The target is UPF0201 protein ENU05_01125 from Nitrososphaerota.

Target sequence: MHVSIRSEIKPTEDEEKLLRAIRKIFPDVEFKINESYGRRFFIGESSEISSLKYVKENWRRRKVRSTAARLLREAVRPGIVSMRLSKQAAYVGVASILDFDEEPAIGSIEVEIETSDPEELIKWLTS

Starting nanobody, numbered sequentially rather than by an antibody scheme: EVQLVESGGGLVQPGRSLTLSCAASGFTVGFYEMGWYRQAPGKQRELVAAINSYGTYYADSVKGRFTISRDNAKNSIYLQMNSLRPEDTALYYCAKARHPFQLLPPPENVDYWGQGTQVTVSS

Predicted structure:
């Protein structure tokens, strides 16, 4: 299993504020800045399912697990569970999953999880 | 099972064009950086072009002549090669990055290679 997290640092954004927001959602993940194609990104990676523990607990506590499960299943691909999280919600410690047609102007926090059993992971995340 | 199947190589005269195709199965191309590499006899394999969700990259030697593209519906990438030169002669490989958001070309970032398709440019 491999967790990949990326968020573009828009030219109009406060880099340190964005990093603090992402770290609220993924406190056990180290992030570095990569630059590609003239754009800058925070990139984080983990092989540990515990890196997703805050998201799982945030969804359980906010009672949004069934909605999250539906959105995750709509986005699932062979061997991959995908989600995009709201930057605005992350600033206040909320893991708010975006619908596939939501496209915030400031972008999102992108999460791609490689797994041999996507359904098992979705069930764990939303249990 | 992951597979990358290249096609479209051949023998062509200088100045002509070819389109290479790479059909992928077992994963979704849109989630990974994908690339075309080439290896001429006696040389190291080099990245020619790459594509991901944010854009494209080209080696200096092919800028303005080659175009990489992706068709998500066909789960495929392409390399349009225009104004071909003898120095473009090589075995061309399709490549998949190992993890989402990893960039090519570091060799440790390549997960899968195709078998390659030969492009020969000679008069």
């Amino acid at each position: 299993m491999h967790v990949s997290i990326r968020s573009e640092i828009k030219p109009t954004e406060d880099e340190e504020k964005l990093l603090r927001a992402i770290r609220k959602i993924f406190p056990d993940v180290e992030f570095k800045i990569n630059e590609s194609y003239g754009r800058r990104f925070f990139i984080g990676e983990s092989s540990e399912i515990s890196s997703l523990k805050y998201v799982k607990e945030n969804w359980r506590r906010r009672k949004v697990r069934s909605t999250a499960a539906r959105l995750l299943r709509e986005a699932v691909r062979p061997g991959i569970v995908s989600m995009r999280l709201s930057k605005q919600a992350a600033y206040v410690g909320v893991a708010s999953i975006l619908d596939f047609d939501e496209e915030p102007a400031i972008g999102s926090i992108e999460v791609e999880i490689e797994t041999s059993d996507p359904e098992e992971l979705i069930k764990w995340l939303t249990s | 099972e992951v597979q990358l199947v290249e096609s479209g190589g051949g023998l062509v005269q200088p100045g002509r064009s070819l389109t290479l195709s790479c059909a992928a199965s077992g994963f979704t191309v849109g989630f990974y950086e994908m690339g075309w590499y080439r290896q001429a006899p006696g040389k190291q394999r080099e990245l020619v072009a790459a594509i991901n969700s944010y854009g494209t990259y080209y080696a200096d030697s092919v800028k303005g002549r080659f175009t990489i593209s992706r068709d998500n519906a066909k789960n495929s990438i392409y390399l349009q090669m225009n104004s071909l030169r003898p120095e473009d002669t090589a075995l061309y490989y399709c490549a998949k990055a190992r993890h989402p958001f990893q960039l090519l070309p570091p060799p440790e970032n390549v997960d899968y290679w195709g078998q390659g398709t030969q492009v020969t440019v000679s008069s």

All structures and binding changes described here are computational predictions, not measurements.

Q: The binder's Ser53, in CDR2, hydrogen-bonds to the target's Arg6. What does S53D do?

A: It is predicted to improve binding greatly and becomes the current lead. Asp53 forms a salt bridge with Arg6. It also sits near the target's negatively charged Glu110, but the attraction apparently outweighs that repulsion.

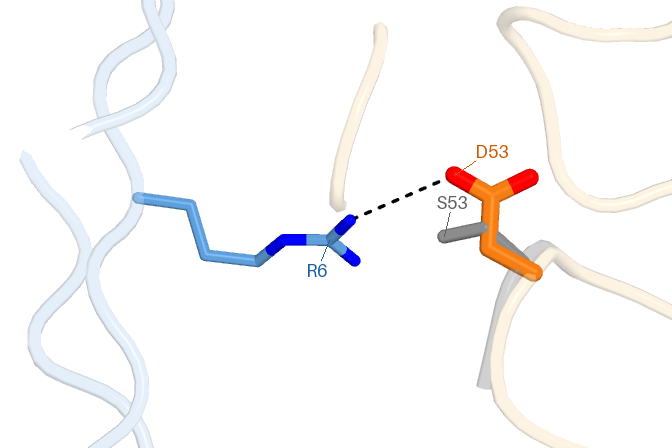
S53D beside target Arg6, with the old side chain in gray, the new one in orange and the target in blue. In every panel, a dashed line is a polar contact in that particular model; the text follows the consensus of the predictions, so the two can differ.

Q: In CDR1, Thr28 grazes the target's Arg77 and Pro78, while Phe31 rests against its Arg77, Ile80 and Glu112. How does T28P+F31S fare?

A: It comes out ahead in the prediction, and both replacements are carried forward. Pro28 lies against Arg77 and Ile80, while Ser31 keeps the Ile80 contact and hydrogen-bonds to Arg77 and Glu112. A hydroxyl may suit these charged neighbors better than a phenyl ring, and proline may steady the loop, but their contributions cannot be separated.

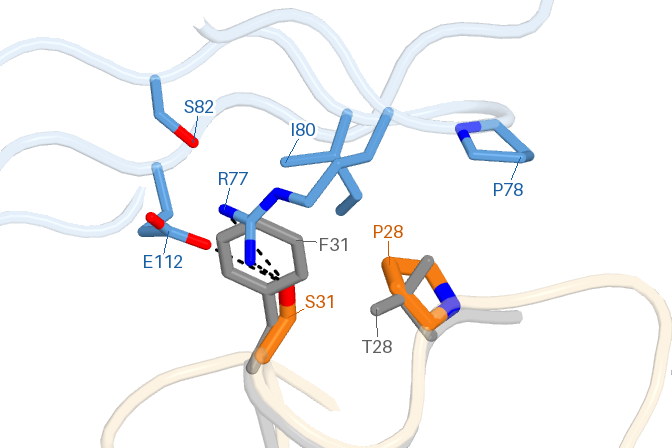
T28P+F31S with target Arg77, Pro78, Ile80 and Glu112.

Q: Tyr54 in CDR2 lies against the target's Arg6, Arg39 and Phe41, whereas Pro105 in CDR3 has no lasting contact. What follows from Y54G+P105Y?

A: The pair is predicted to impair binding severely. Gly54 offers only a backbone hydrogen bond to Arg39, and Tyr105 finds no steady partner. The binder's Tyr57 settles against target Tyr37, but its Asn52 leaves that ring and its Asp53 loses the salt bridge. Removing the side chain at 54 plausibly unsettles CDR2, though Y54G is not tested alone.

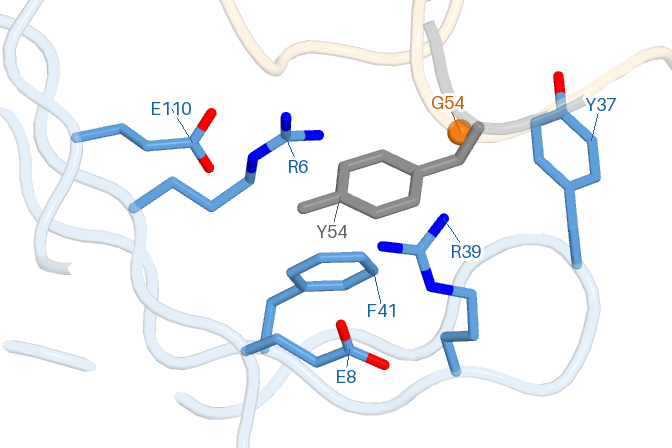
Y54G among target Arg6, Tyr37, Arg39 and Phe41.

Q: Gly30 in CDR1 and Gly55 in CDR2 just brush the target's Arg77 and Tyr37, respectively. What happens with G30K+G55I?

A: This mutant comes out far behind the current lead in the prediction. It has no reliable placement on the target, so its contacts cannot be read. Either glycine may permit a backbone shape or a close approach that a larger residue prevents.

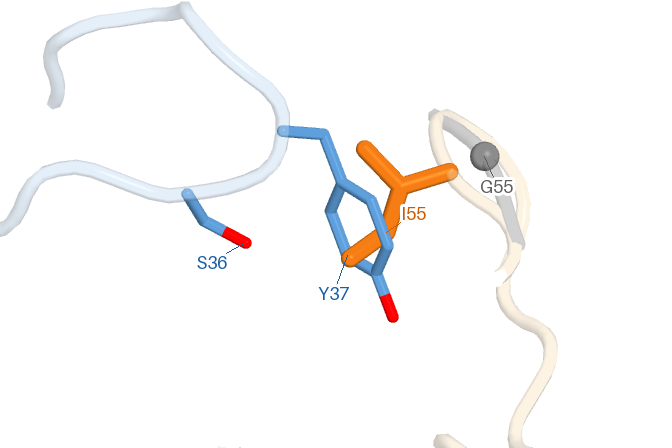
G55I overlaid on the current lead's pose, near target Ser36 and Tyr37.

Q: The binder's Tyr54 contacts target Arg6, Arg39 and Phe41, and its CDR2 neighbor Tyr57 now only skims target Tyr37. Where does Y54L+Y57L land?

A: It is predicted to improve binding and takes over as the current lead. Leu54 nestles against Tyr37 and Phe41, and Leu57 also meets Tyr37, although the binder's Ser31 loses its hydrogen bond to target Glu112. The leucines probably fit this aromatic patch more snugly, with the credit belonging to the pair.

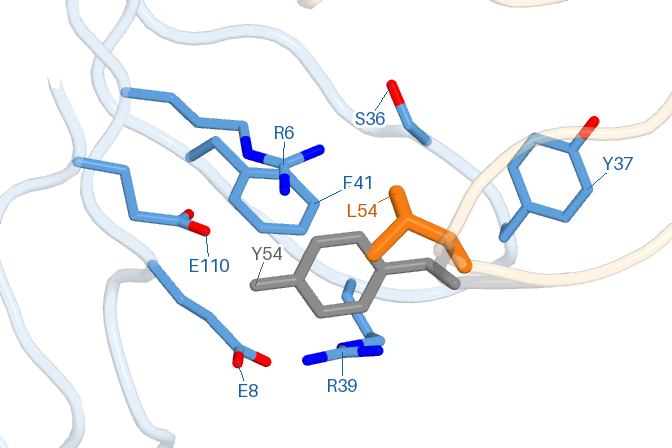
Y54L with target Arg6, Tyr37, Arg39 and Phe41.

Q: In CDR3, Pro100 leans on the target's Glu112 and Glu114 and makes a backbone hydrogen bond to its Ser4, while Gln102 hydrogen-bonds to target Glu45. What about P100S+Q102Y?

A: The prediction puts it far behind, and no trustworthy bound arrangement emerges. Serine may loosen a loop that proline holds in shape, or tyrosine may be too bulky for the glutamine's place.

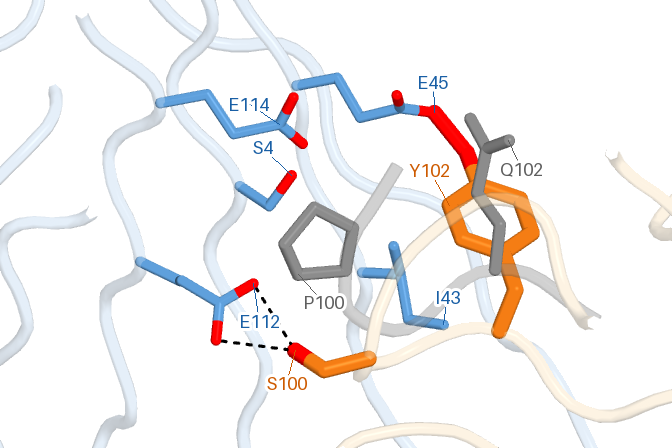
P100S+Q102Y with target Ser4, Glu45, Glu112 and Glu114.

Q: The binder's Leu54 sits against target Tyr37 and Phe41, with target arginines nearby. What is the effect of L54E?

A: This single replacement is predicted to impair binding sharply. Glu54 still touches both rings and forms salt bridges with target Arg6 and Arg39, and the binder's Leu103 gains contact with target Ser36. However, the binder's Asp53 loses its bridge to Arg6, and its Gln102 loses the bond to target Glu45. The adjacent acids may compete for Arg6, and burying a charge against aromatic rings is probably costly. New salt bridges need not mean a net gain.

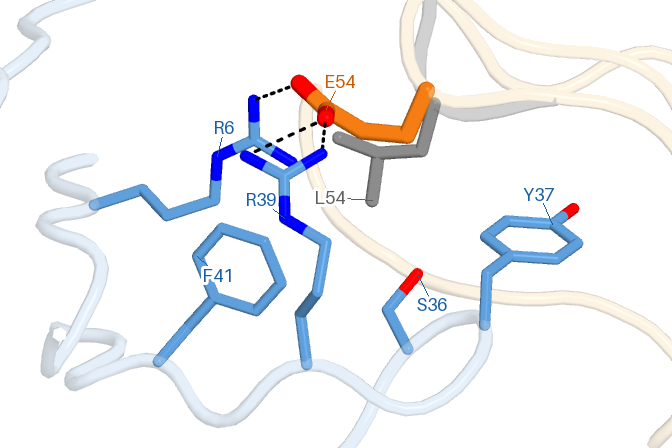
L54E among target Arg6, Tyr37, Arg39 and Phe41.

Q: In CDR2, Asp53 pairs with target Arg6 close to target Glu110, and Gly55 lightly touches target Tyr37. How does D53Q+G55L compare?

A: It falls far behind in the prediction, with no dependable binding geometry. Neutral glutamine would remove the repulsion from Glu110 but also forfeit the salt bridge, and leucine may strain the loop at 55. Either could be responsible.

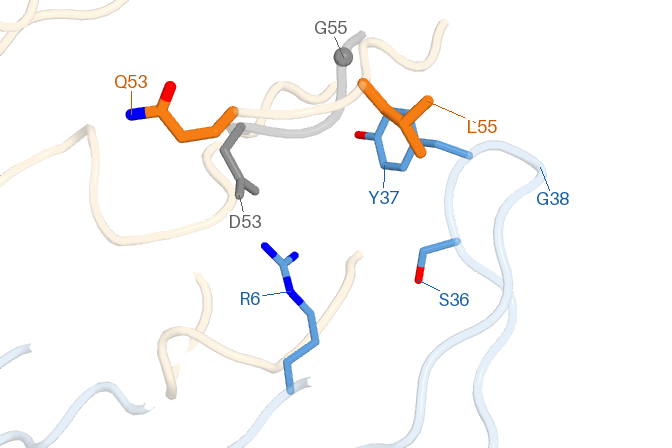
D53Q+G55L overlaid on the current lead's pose, with target Arg6, Ser36 and Tyr37.

Q: His99 in CDR3 rests on the target's His2 and hydrogen-bonds to its Glu114, while binder Asp53 bridges to target Arg6. What comes of D53S+H99Y?

A: Binding is predicted to be greatly impaired. Ser53 hardly reaches Arg6. Tyr99 touches the target's His2 and Glu45 but lacks the bond to Glu114, and binder Gln102 loses its bond to Glu45. Since S53D alone is so favorable, reversing it likely explains part of the drop.

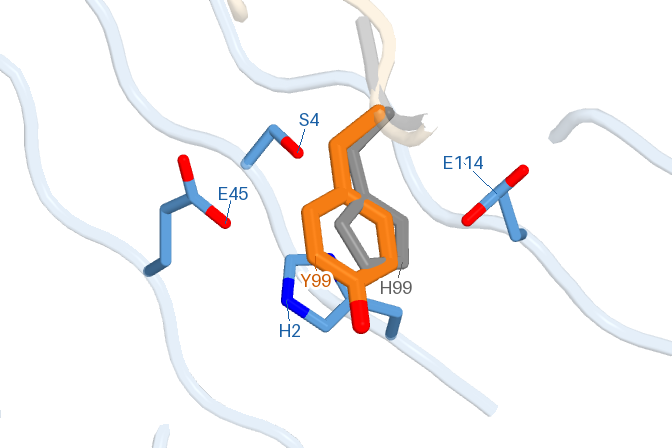
H99Y with target His2, Glu45 and Glu114.

Q: Binder Leu54 contacts the target's Tyr37 and Phe41, and binder His99 its His2 and Glu114. Which way does L54Q+H99R go?

A: It comes out far behind in the prediction. Gln54 keeps both ring contacts and hydrogen-bonds to target Arg39, while Arg99 stays on His2 and forms a salt bridge with Glu114. Elsewhere, binder Pro28 meets target Arg77, but the hydrogen bonds from binder Ser31 to Arg77 and binder Pro100 to target Ser4 disappear. Accommodating the longer polar side chains may shift the other loops.

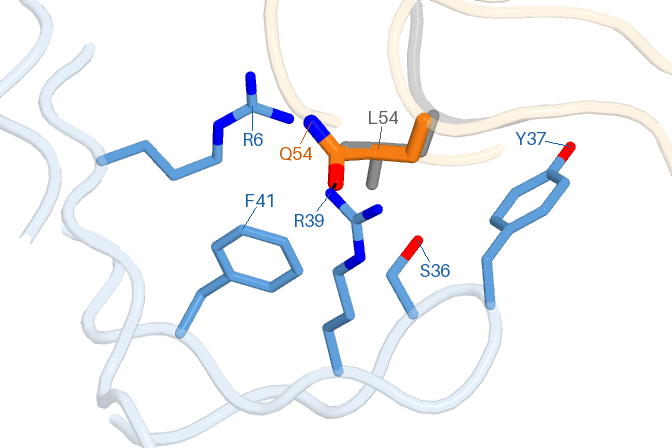
L54Q beside target Tyr37, Arg39 and Phe41.

Q: Glu33 in CDR1 hydrogen-bonds to target Tyr37, and Arg98 in CDR3 has only a glancing contact with target Glu114. What does E33W+R98V bring?

A: It is predicted to impair binding heavily. Trp33 lies against Tyr37 without the hydrogen bond, and Val98 remains marginal. The binder's Gly55 and Thr56 gain backbone hydrogen bonds to Tyr37 as its Asn52 loses touch with that ring, and its Pro28 meets target Arg77. Losing the Glu33 bond may matter, but these mixed changes do not clearly explain so large a drop.

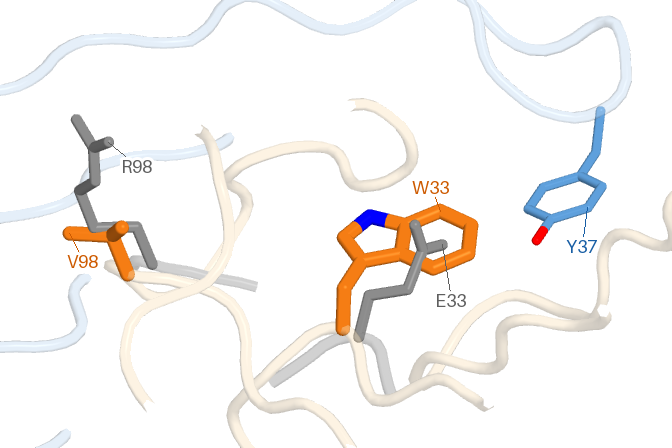
E33W+R98V with target Tyr37.

Q: Binder His99 engages target His2 and Glu114, while Phe101, also in CDR3, spreads across the target's strands at Ser4, Ile5, Arg6, Glu110 and Glu112. How does H99Q+F101W do?

A: The mutant trails far behind in the prediction and cannot be placed on the target with confidence. Tryptophan may be too large for the site that phenylalanine fills, although the loss of the histidine ring could also contribute.

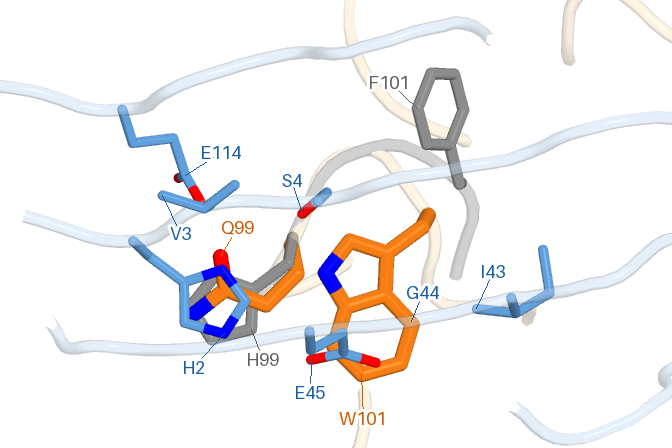
H99Q+F101W overlaid on the current lead's pose, with target His2, Ser4, Glu45 and Glu114.

Q: The binder's Leu54 and Leu57 both touch target Tyr37, and Leu54 also touches target Phe41. What happens with L54Q+L57Q?

A: The pair is predicted to impair binding greatly. Both glutamines keep those contacts, and Gln54 adds a hydrogen bond to target Arg39, so the contacts alone do not account for it. Polar amides probably pay more to leave water than they recover against these rings.

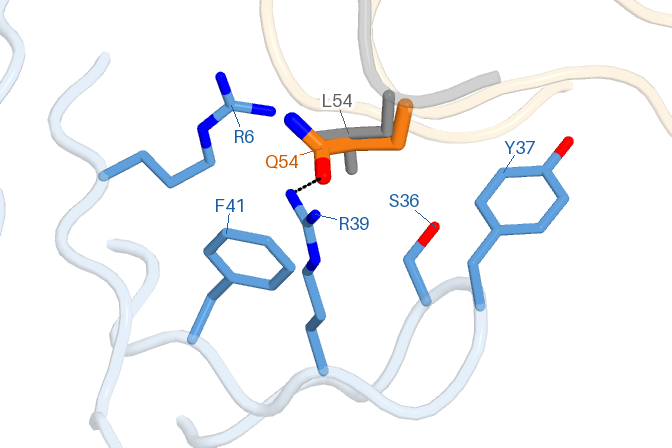
L54Q with target Tyr37, Arg39 and Phe41.

Q: Binder Leu54 lies on target Tyr37 and Phe41, while Pro106 in CDR3 has no stable partner on the target. What about L54V+P106D?

A: It comes out behind in the prediction, though by less than the mutants with glycine, glutamate or glutamine at 54. Val54 touches the target's Tyr37, Arg39 and Phe41, and Asp106 stays unengaged. The shorter valine may fill the patch less well, or losing proline may loosen CDR3.

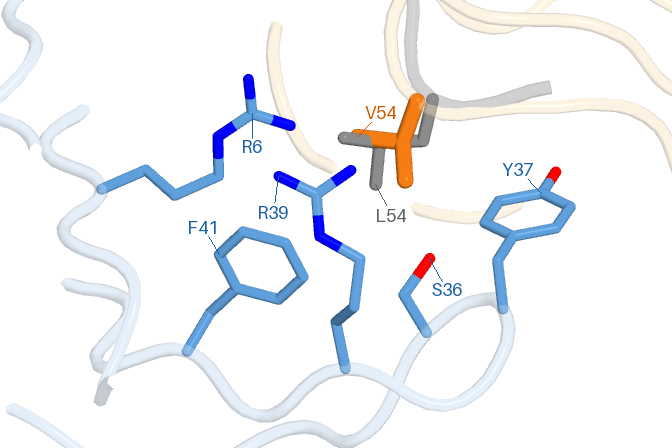
L54V among target Tyr37, Arg39 and Phe41.

Q: Binder Leu57 rests on target Tyr37, and binder Pro100 sits against target Glu112 and Glu114 with its backbone bonded to target Ser4. How does L57A+P100D fare?

A: It is predicted to impair binding severely, and its position on the target is uncertain. Aspartate would put a negative charge beside the glutamates, and alanine would cover less of Tyr37. Both are plausible costs.

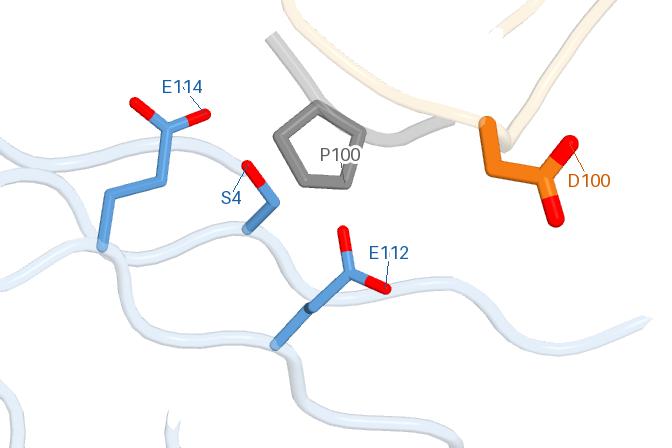
P100D with target Ser4, Glu112 and Glu114.

Q: In the current lead, Pro28 contacts target Ile80 and Gln102 hydrogen-bonds to target Glu45. What does P28T+Q102E do?

A: The prediction places it behind. Thr28 leaves Ile80 and merely grazes target Pro78, while Glu102 sets a like charge beside Glu45 in place of the hydrogen bond. Lost nonpolar contact and added repulsion may each play a part.

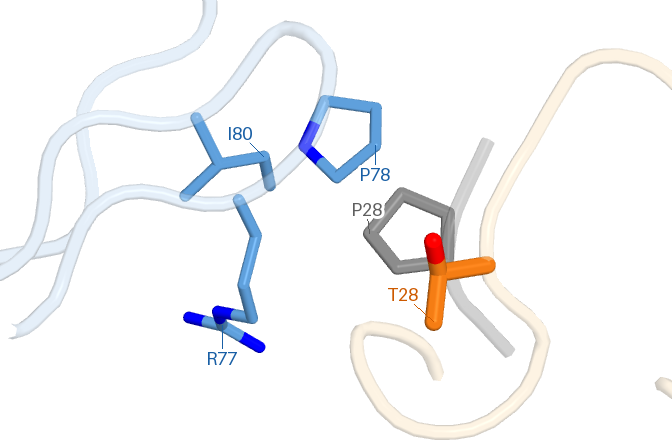
P28T beside target Arg77, Pro78 and Ile80.

Q: In CDR2, Gly55 skims the target's Tyr37 and Leu57 presses against it. Where does G55K+L57N land?

A: This mutant is predicted to impair binding. Lys55 now lies along Tyr37, but Asn57 scarcely reaches it and the binder's Asn52 loses contact. The lysine apparently does not make up for what is lost around the ring.

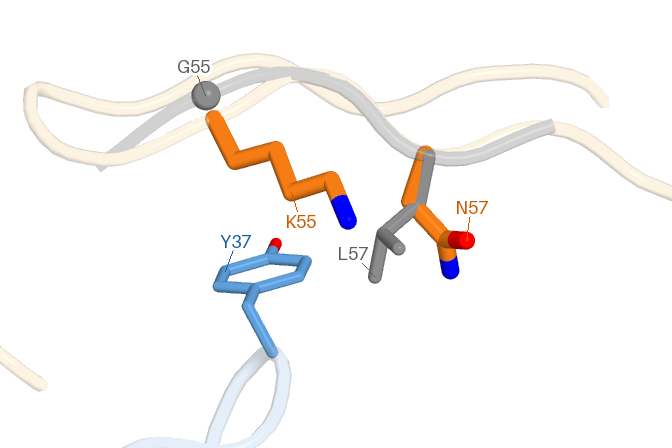
G55K+L57N around target Tyr37.

Q: Tyr32 in CDR1 touches target Ile80 and Glu114 and hydrogen-bonds to the latter, while Asn52 in CDR2 meets target Tyr37. What follows from Y32L+N52T?

A: It comes out behind in the prediction. Leu32 makes no sustained contact, whereas Thr52 stays on Tyr37 and binder Pro100 settles against target Ser4. The missing tyrosine ring and hydroxyl are the likelier cause, though neither replacement is tested alone.

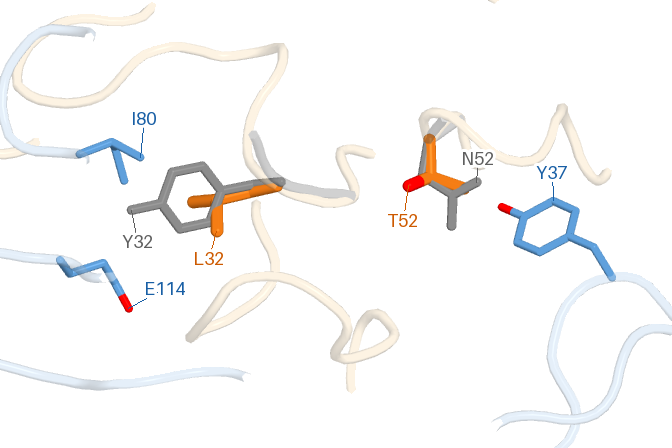
Y32L+N52T with target Tyr37, Ile80 and Glu114.

The best design of the series carries T28P+F31S+S53D+Y54L+Y57L. It comes out far ahead of the start in the prediction, with a confidently modelled interface.

Final sequence: EVQLVESGGGLVQPGRSLTLSCAASGFPVGSYEMGWYRQAPGKQRELVAAINDLGTLYADSVKGRFTISRDNAKNSIYLQMNSLRPEDTALYYCAKARHPFQLLPPPENVDYWGQGTQVTVSS

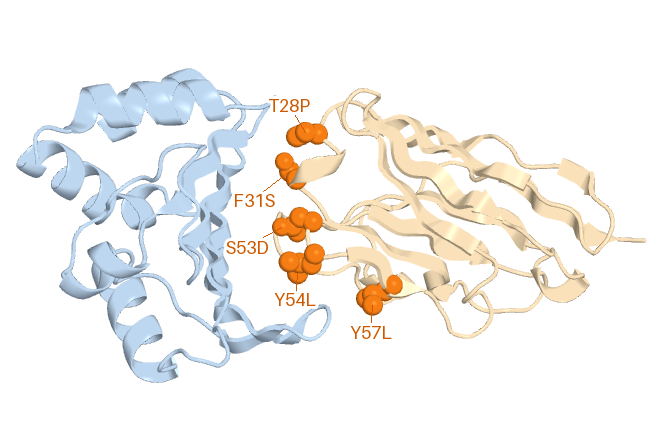
The whole final complex, with the target in pale blue, the binder in pale orange and the side chains that differ from the start as orange spheres.

For this target, the predictions most clearly favor aspartate at binder position 53, paired with target Arg6. They also favor leucines at 54 and 57 against the aromatic patch formed by the target's Tyr37 and Phe41, and Pro28 with Ser31 beside its Arg77 and Ile80, although each of these pairs gains as a unit.

They favor keeping the binder's Tyr32 and His99 as hydrogen-bond partners for target Glu114, its Glu33 for target Tyr37 and its neutral Gln102 for target Glu45, along with its rigid Pro100 and aromatic Phe101 on the target's strands and its small Gly55 in CDR2. That evidence comes from double mutants, so it is less certain for any one position.

The predictions argue against charged or polar side chains in place of the leucines, acids at binder positions 100 and 102 facing the target's glutamates, and bulkier residues at 33, 55, 99 and 101. An added salt bridge or hydrogen bond is not expected to help here when it displaces established contacts or buries a polar group against the aromatic patch.